The target is a TlpA family protein disulfide reductase from a Chitinophagaceae bacterium, possibly a single domain of it.

Target sequence: MGNPVSLADFKGKYVLLDFWASWCVPCRAENPNIVKAFRTYKDKGFTVLGVALERPDDKQLWMDAIHKDQLTWTQVSDFKFWNNDVAKLYGIAAVPQNFLIDPNGKIIEKNIKGEELEKMLTELFVN

Starting minibinder sequence: MSADDAIEFLSRMAENGGSAEDYRLAAAVLLMFARSTDDPEDRRKLFRASREQLRKAEEVERQ

All structures and outcomes described here are computed, and none comes from an experiment.

## Mutant 1: A28W and F33D

Substituting A28W and F33D in the binder's second helix has a strongly negative predicted effect relative to the starting design, which remains the baseline. Ala28 originally rests against target Tyr90, and Phe33 against Leu7, Leu49 and Val76. The mutant has no reliable bound structure. Crowding by tryptophan or burial of aspartate among nonpolar residues could be responsible.

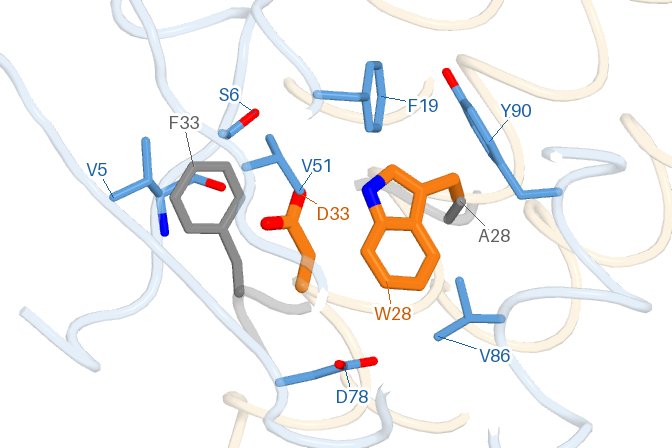
A28W and F33D near target Phe19, Val51 and Tyr90, with old side chains gray, new ones orange and target residues blue. Each close-up shows one of several predicted models, with close polar atoms joined by dashes; the text counts only contacts that most of the models share.

## Mutant 2: M32S

M32S, also in helix 2, is predicted to be neutral and is not kept. Methionine contacts target Val51, Ser77 and Asp78, whereas serine meets Val76 and Ser77. The binder shifts, losing its Arg35 salt bridge to target Asp78 but gaining contacts with Val51, Leu89 and Tyr90, which may compensate.

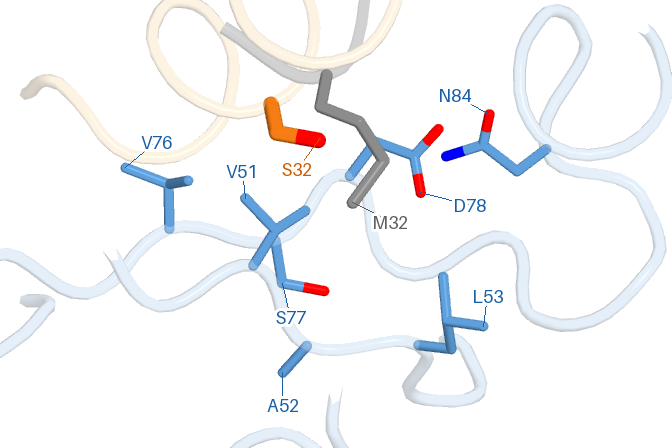
M32S with target Val51, Val76, Ser77 and Asp78.

## Mutant 3: L25T

For L25T in helix 2, the predicted effect is strongly negative. Leucine sits against target Leu17, Phe19 and Phe99, and with threonine the binder cannot be placed with confidence. A shorter, polar side chain probably suits this hydrophobic cluster poorly.

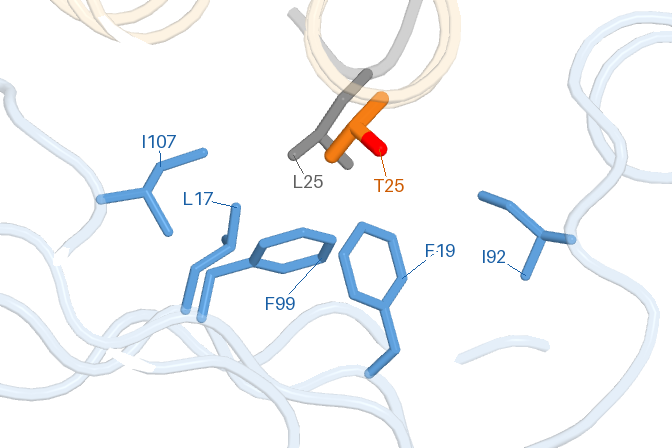
L25T with target Leu17, Phe19 and Phe99.

## Mutant 4: L25V

L25V has a negative predicted effect. Valine keeps target Phe99 but no longer reaches Leu17 or Phe19, and a new salt bridge from binder Glu21 to target Lys110 does not make up the difference. Since valine fares less badly than similarly sized threonine, both length and hydrophobicity appear to matter.

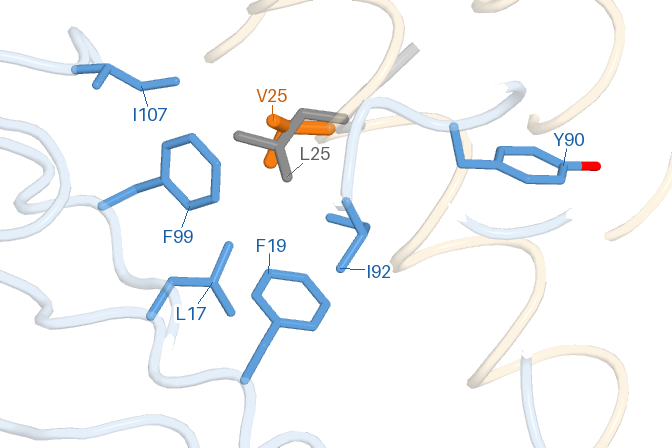
L25V with target Leu17, Phe19 and Phe99.

## Mutant 5: M32E

With M32E, the predicted effect is strongly negative, and no dependable complex emerges. Glutamate would put a negative charge where methionine touches target Val51 and the acidic Asp78. Because serine is tolerated, that charge is a likelier cause than the loss of methionine.

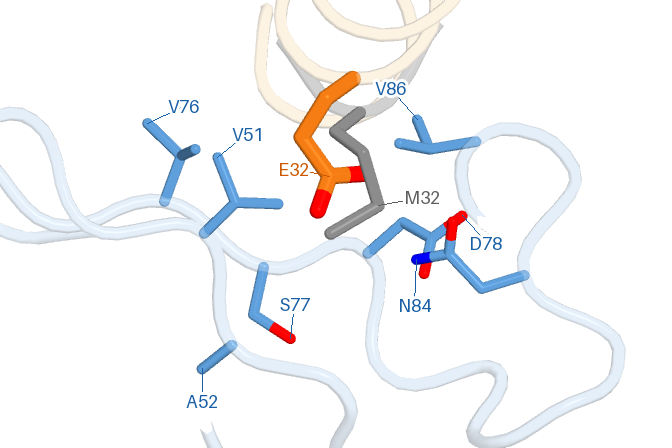
M32E with target Val51, Ser77 and Asp78.

## Mutant 6: M1V

M1V, at the binder's N-terminus, has a positive predicted effect and becomes the baseline. Methionine has no stable partner, while valine grazes target Ser6, Leu7 and Ala8. Binder Arg24, Leu25 and Ala28 also gain contacts with target Leu89, Tyr90 and Val86, respectively, so the benefit may come from how helix 2 settles.

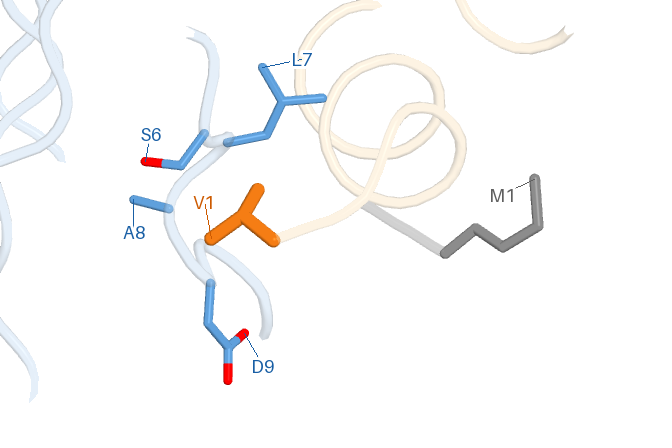
M1V with target Ser6, Leu7 and Ala8, the old binder overlaid on the new pose.

## Mutant 7: V1M and S36N

Combining the reversion V1M with S36N in helix 2 gives a negative predicted effect. Met1 contacts target Leu7 and Ala8. Asn36 packs against target Val76 and hydrogen-bonds to the Ser77 backbone, both only brushed by serine. Alongside other gains, however, binder Phe9, Arg12 and Leu25 lose target Phe10, Asn104 and Tyr90, respectively. Undoing M1V may suffice to explain the decline, but neither substitution is isolated.

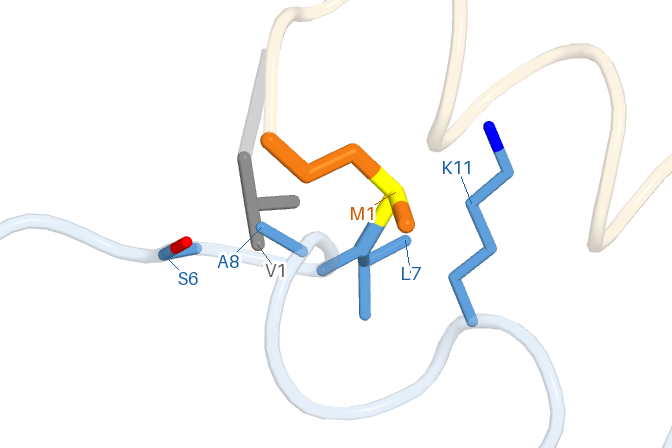
V1M with target Ser6, Leu7 and Ala8, the old binder overlaid on the new pose.

## Mutant 8: A28L

A28L makes no appreciable predicted difference and is not adopted. Alanine now lies against target Val86 and Leu89, while leucine reaches the aromatic Phe19, Trp82 and Tyr90. Contacts elsewhere are both gained and lost, the losses including a salt bridge from binder Arg35 to target Asp85, and these changes may cancel.

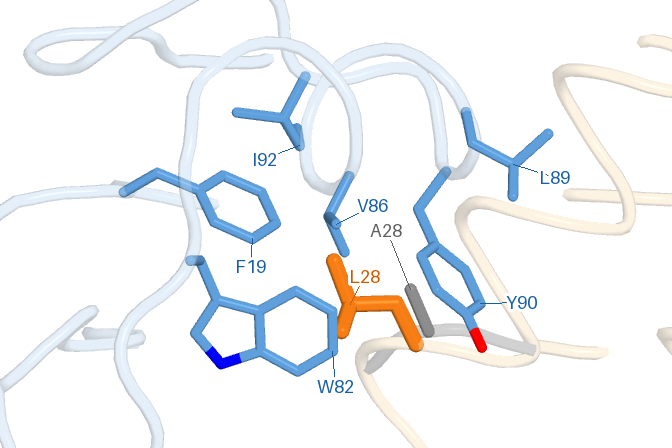
A28L with target Phe19, Trp82 and Tyr90.

## Mutant 9: D5S and A28L

When D5S in helix 1 accompanies A28L, the predicted effect is positive, and both enter the baseline. Asp5 has no consistent contact, while serine lightly touches target Asp9 and Phe10. Leu28 trades alanine's partners for target Phe19. As A28L alone is neutral, D5S appears to tip the balance in this pairing, perhaps by removing a negative charge near target Asp9.

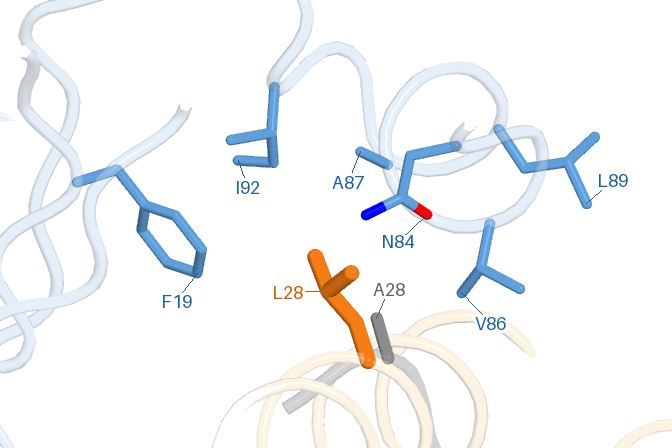
A28L with target Phe19, Val86 and Leu89.

## Mutant 10: V1K and V29A

The predicted effect of V1K with V29A is strongly negative. Lysine loses valine's light contacts with the target's N-terminal stretch. In helix 2, alanine gives up target Leu17 and Phe19 and finds no lasting replacement. A gap in this hydrophobic patch is a plausible cause, although the lysine may contribute.

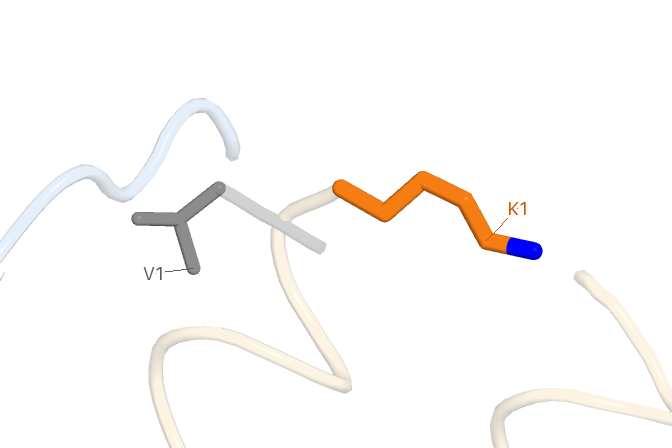
V1K, the old binder overlaid on the new pose, with no target residue close enough to draw.

## Mutant 11: F9I and L28V

Together, F9I in helix 1 and L28V have a strongly negative predicted effect. In the baseline, Phe9 meets target Phe10, Val15 and Ile101, and Leu28 meets Phe19. The mutant has no trustworthy binding mode. Both replacements are smaller and beta-branched, which could weaken packing or the helices themselves.

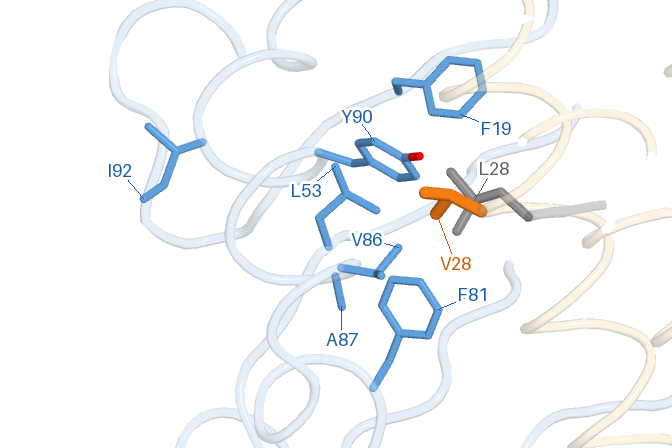
L28V with target Phe19, Val86 and Tyr90.

## Mutant 12: R12K and E21A

R12K in helix 1 and E21A in helix 2 leave the prediction essentially unchanged and are not retained. Lysine keeps arginine's positive charge and its contact with target Asn104, but loses Gly105. Alanine drops only glutamate's marginal contact with target Tyr90. Neither lost contact seems essential.

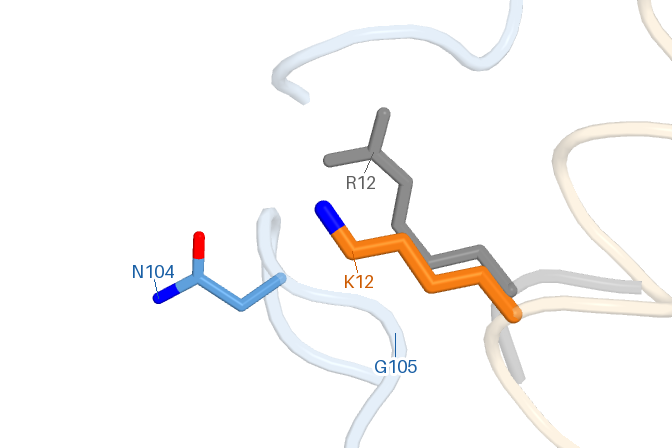
R12K with target Asn104 and Gly105.

## Mutant 13: N16D

N16D, in helix 1, produces a strongly negative predicted effect. Asparagine hydrogen-bonds to the backbone of target Asn104 and lies against Gly105 and Lys106; aspartate keeps only Lys106. Its carboxylate cannot donate a hydrogen bond to a backbone carbonyl, which probably outweighs any attraction to the lysine.

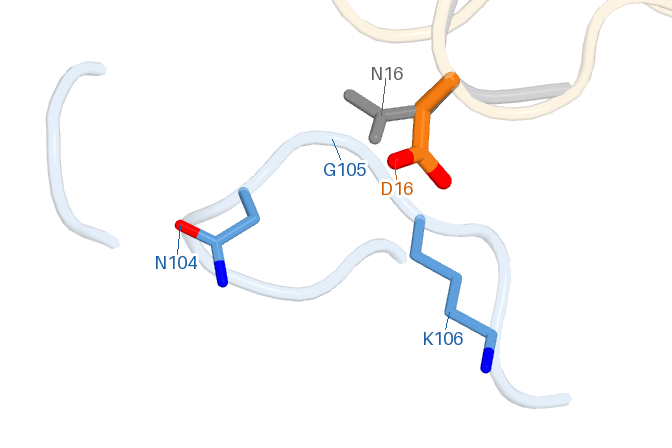
N16D with target Asn104, Gly105 and Lys106.

## Mutant 14: L31I and R35L

For L31I with R35L, both in helix 2, the predicted effect is negative. Position 31 stays peripheral, grazing target Phe81 and Tyr90 instead of Asp78. Arg35 lies against target Asp78 and Lys80, while leucine contacts Asp78 and Phe81. Losing the positive charge beside Asp78 may cost more than relieving repulsion from Lys80 gains, though L31I could share responsibility.

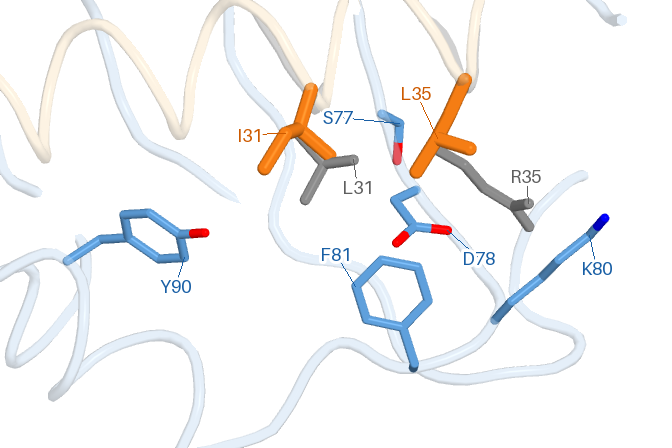
L31I and R35L with target Asp78, Lys80, Phe81 and Tyr90.

## Mutant 15: A6I

A6I in helix 1 gives a positive predicted effect and joins the baseline. Alanine makes no persistent contact, whereas isoleucine reaches target Phe10, plausibly extending the hydrophobic interface. Binder Val1 gains target Thr74 and Met32 gains Leu53, although a few helix 2 contacts lapse, including binder Phe33 with target Phe10.

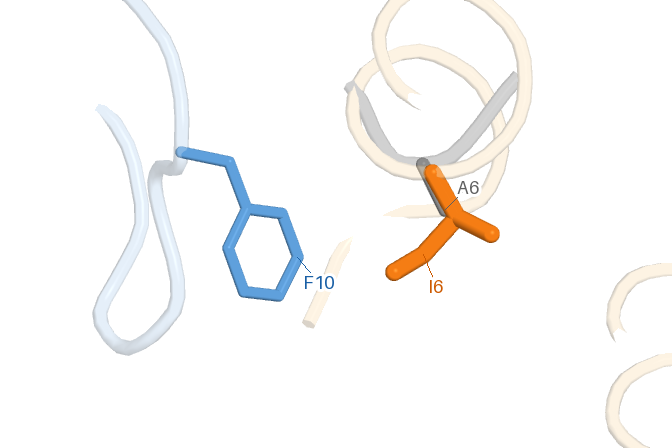
A6I with target Phe10.

## Mutant 16: F9L

The predicted effect of F9L is negligible, so Phe9 stays. Leucine preserves the contacts with target Phe10, Val15 and Ile101, suggesting that this site needs hydrophobic bulk but not an aromatic ring.

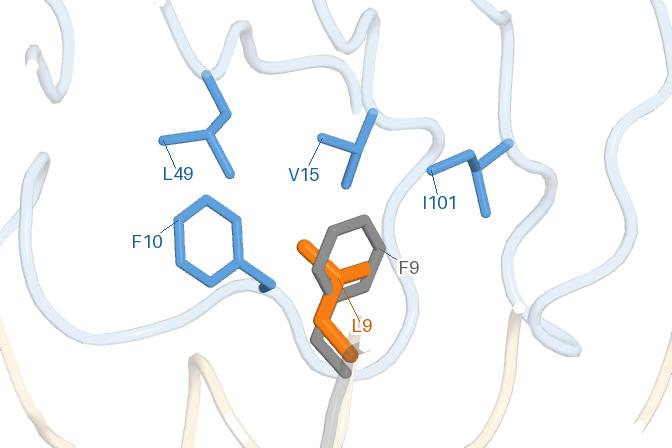
F9L with target Phe10, Val15 and Ile101.

## Mutant 17: V1E

V1E is negative in its predicted effect. Valine packs against target Ala8 and Thr74, but glutamate holds no contact, and gains elsewhere with target Leu7 and Leu17 do not compensate. As with Lys1, the charged side chain may prefer solvent.

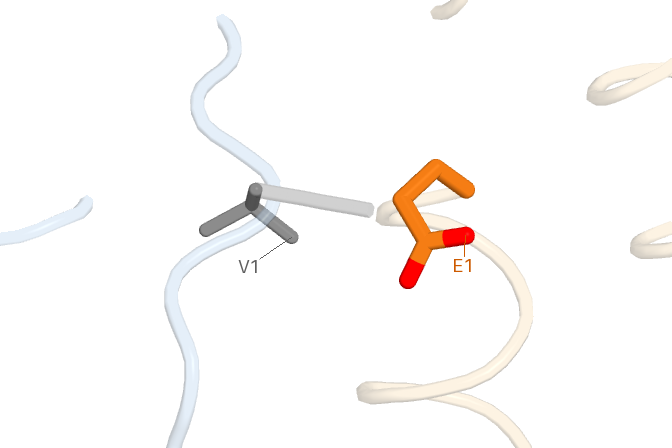
V1E, the old binder overlaid on the new pose, with no target residue close enough to draw.

## Mutant 18: M13Y

M13Y in helix 1 has a strongly negative predicted effect. Tyrosine keeps methionine's partners, target Ile101 and Ile107, and adds Leu17 and Phe99. Meanwhile, binder Val1 loses target Thr74 and Met32 loses Leu53, with other contacts forming. The contacts do not explain so large a decline; a rigid ring or buried hydroxyl may fit poorly.

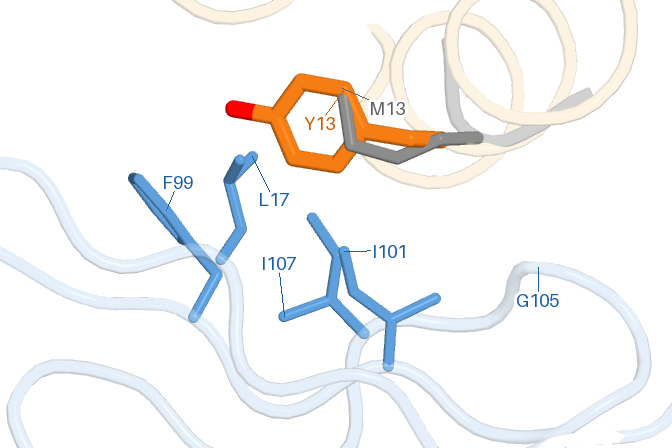
M13Y with target Leu17, Phe99, Ile101 and Ile107.

## Final design and target preferences

The best design carries M1V, D5S, A6I and A28L. It is predicted to be far better than the start, with a confidently modelled interface.

Final sequence: VSADSIIEFLSRMAENGGSAEDYRLAALVLLMFARSTDDPEDRRKLFRASREQLRKAEEVERQ

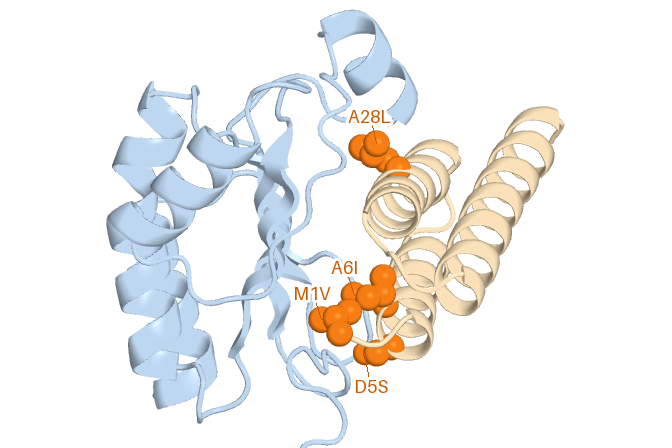
The final complex, with the target pale blue, the binder pale orange and side chains that differ from the start as orange spheres.

The predictions favor a broad hydrophobic face across two binder helices. In helix 1, Ile6 and either Phe9 or Leu9 cover target Phe10, while Met13 meets Ile101 and Ile107. In helix 2, Leu25, Leu28 and Val29 surround target Phe19, with Leu25 also reaching Leu17 and Phe99, and Phe33 covers Leu49 and Val76. Position 32 accepts methionine or serine.

At the edges, the predictions favor valine at binder position 1, serine at position 5 alongside Leu28, and Asn16 bonding to the target's Asn104 backbone. Arg35 pairs with target Asp78 in the final model, although that bridge is not always required.

They disfavor shortening Leu25, tyrosine at position 13, and acidic residues at positions 1, 16 and 32. Asp33, Trp28, Ala29 and the beta-branched Ile9 and Val28 are also suspect, but the evidence comes only from double mutants.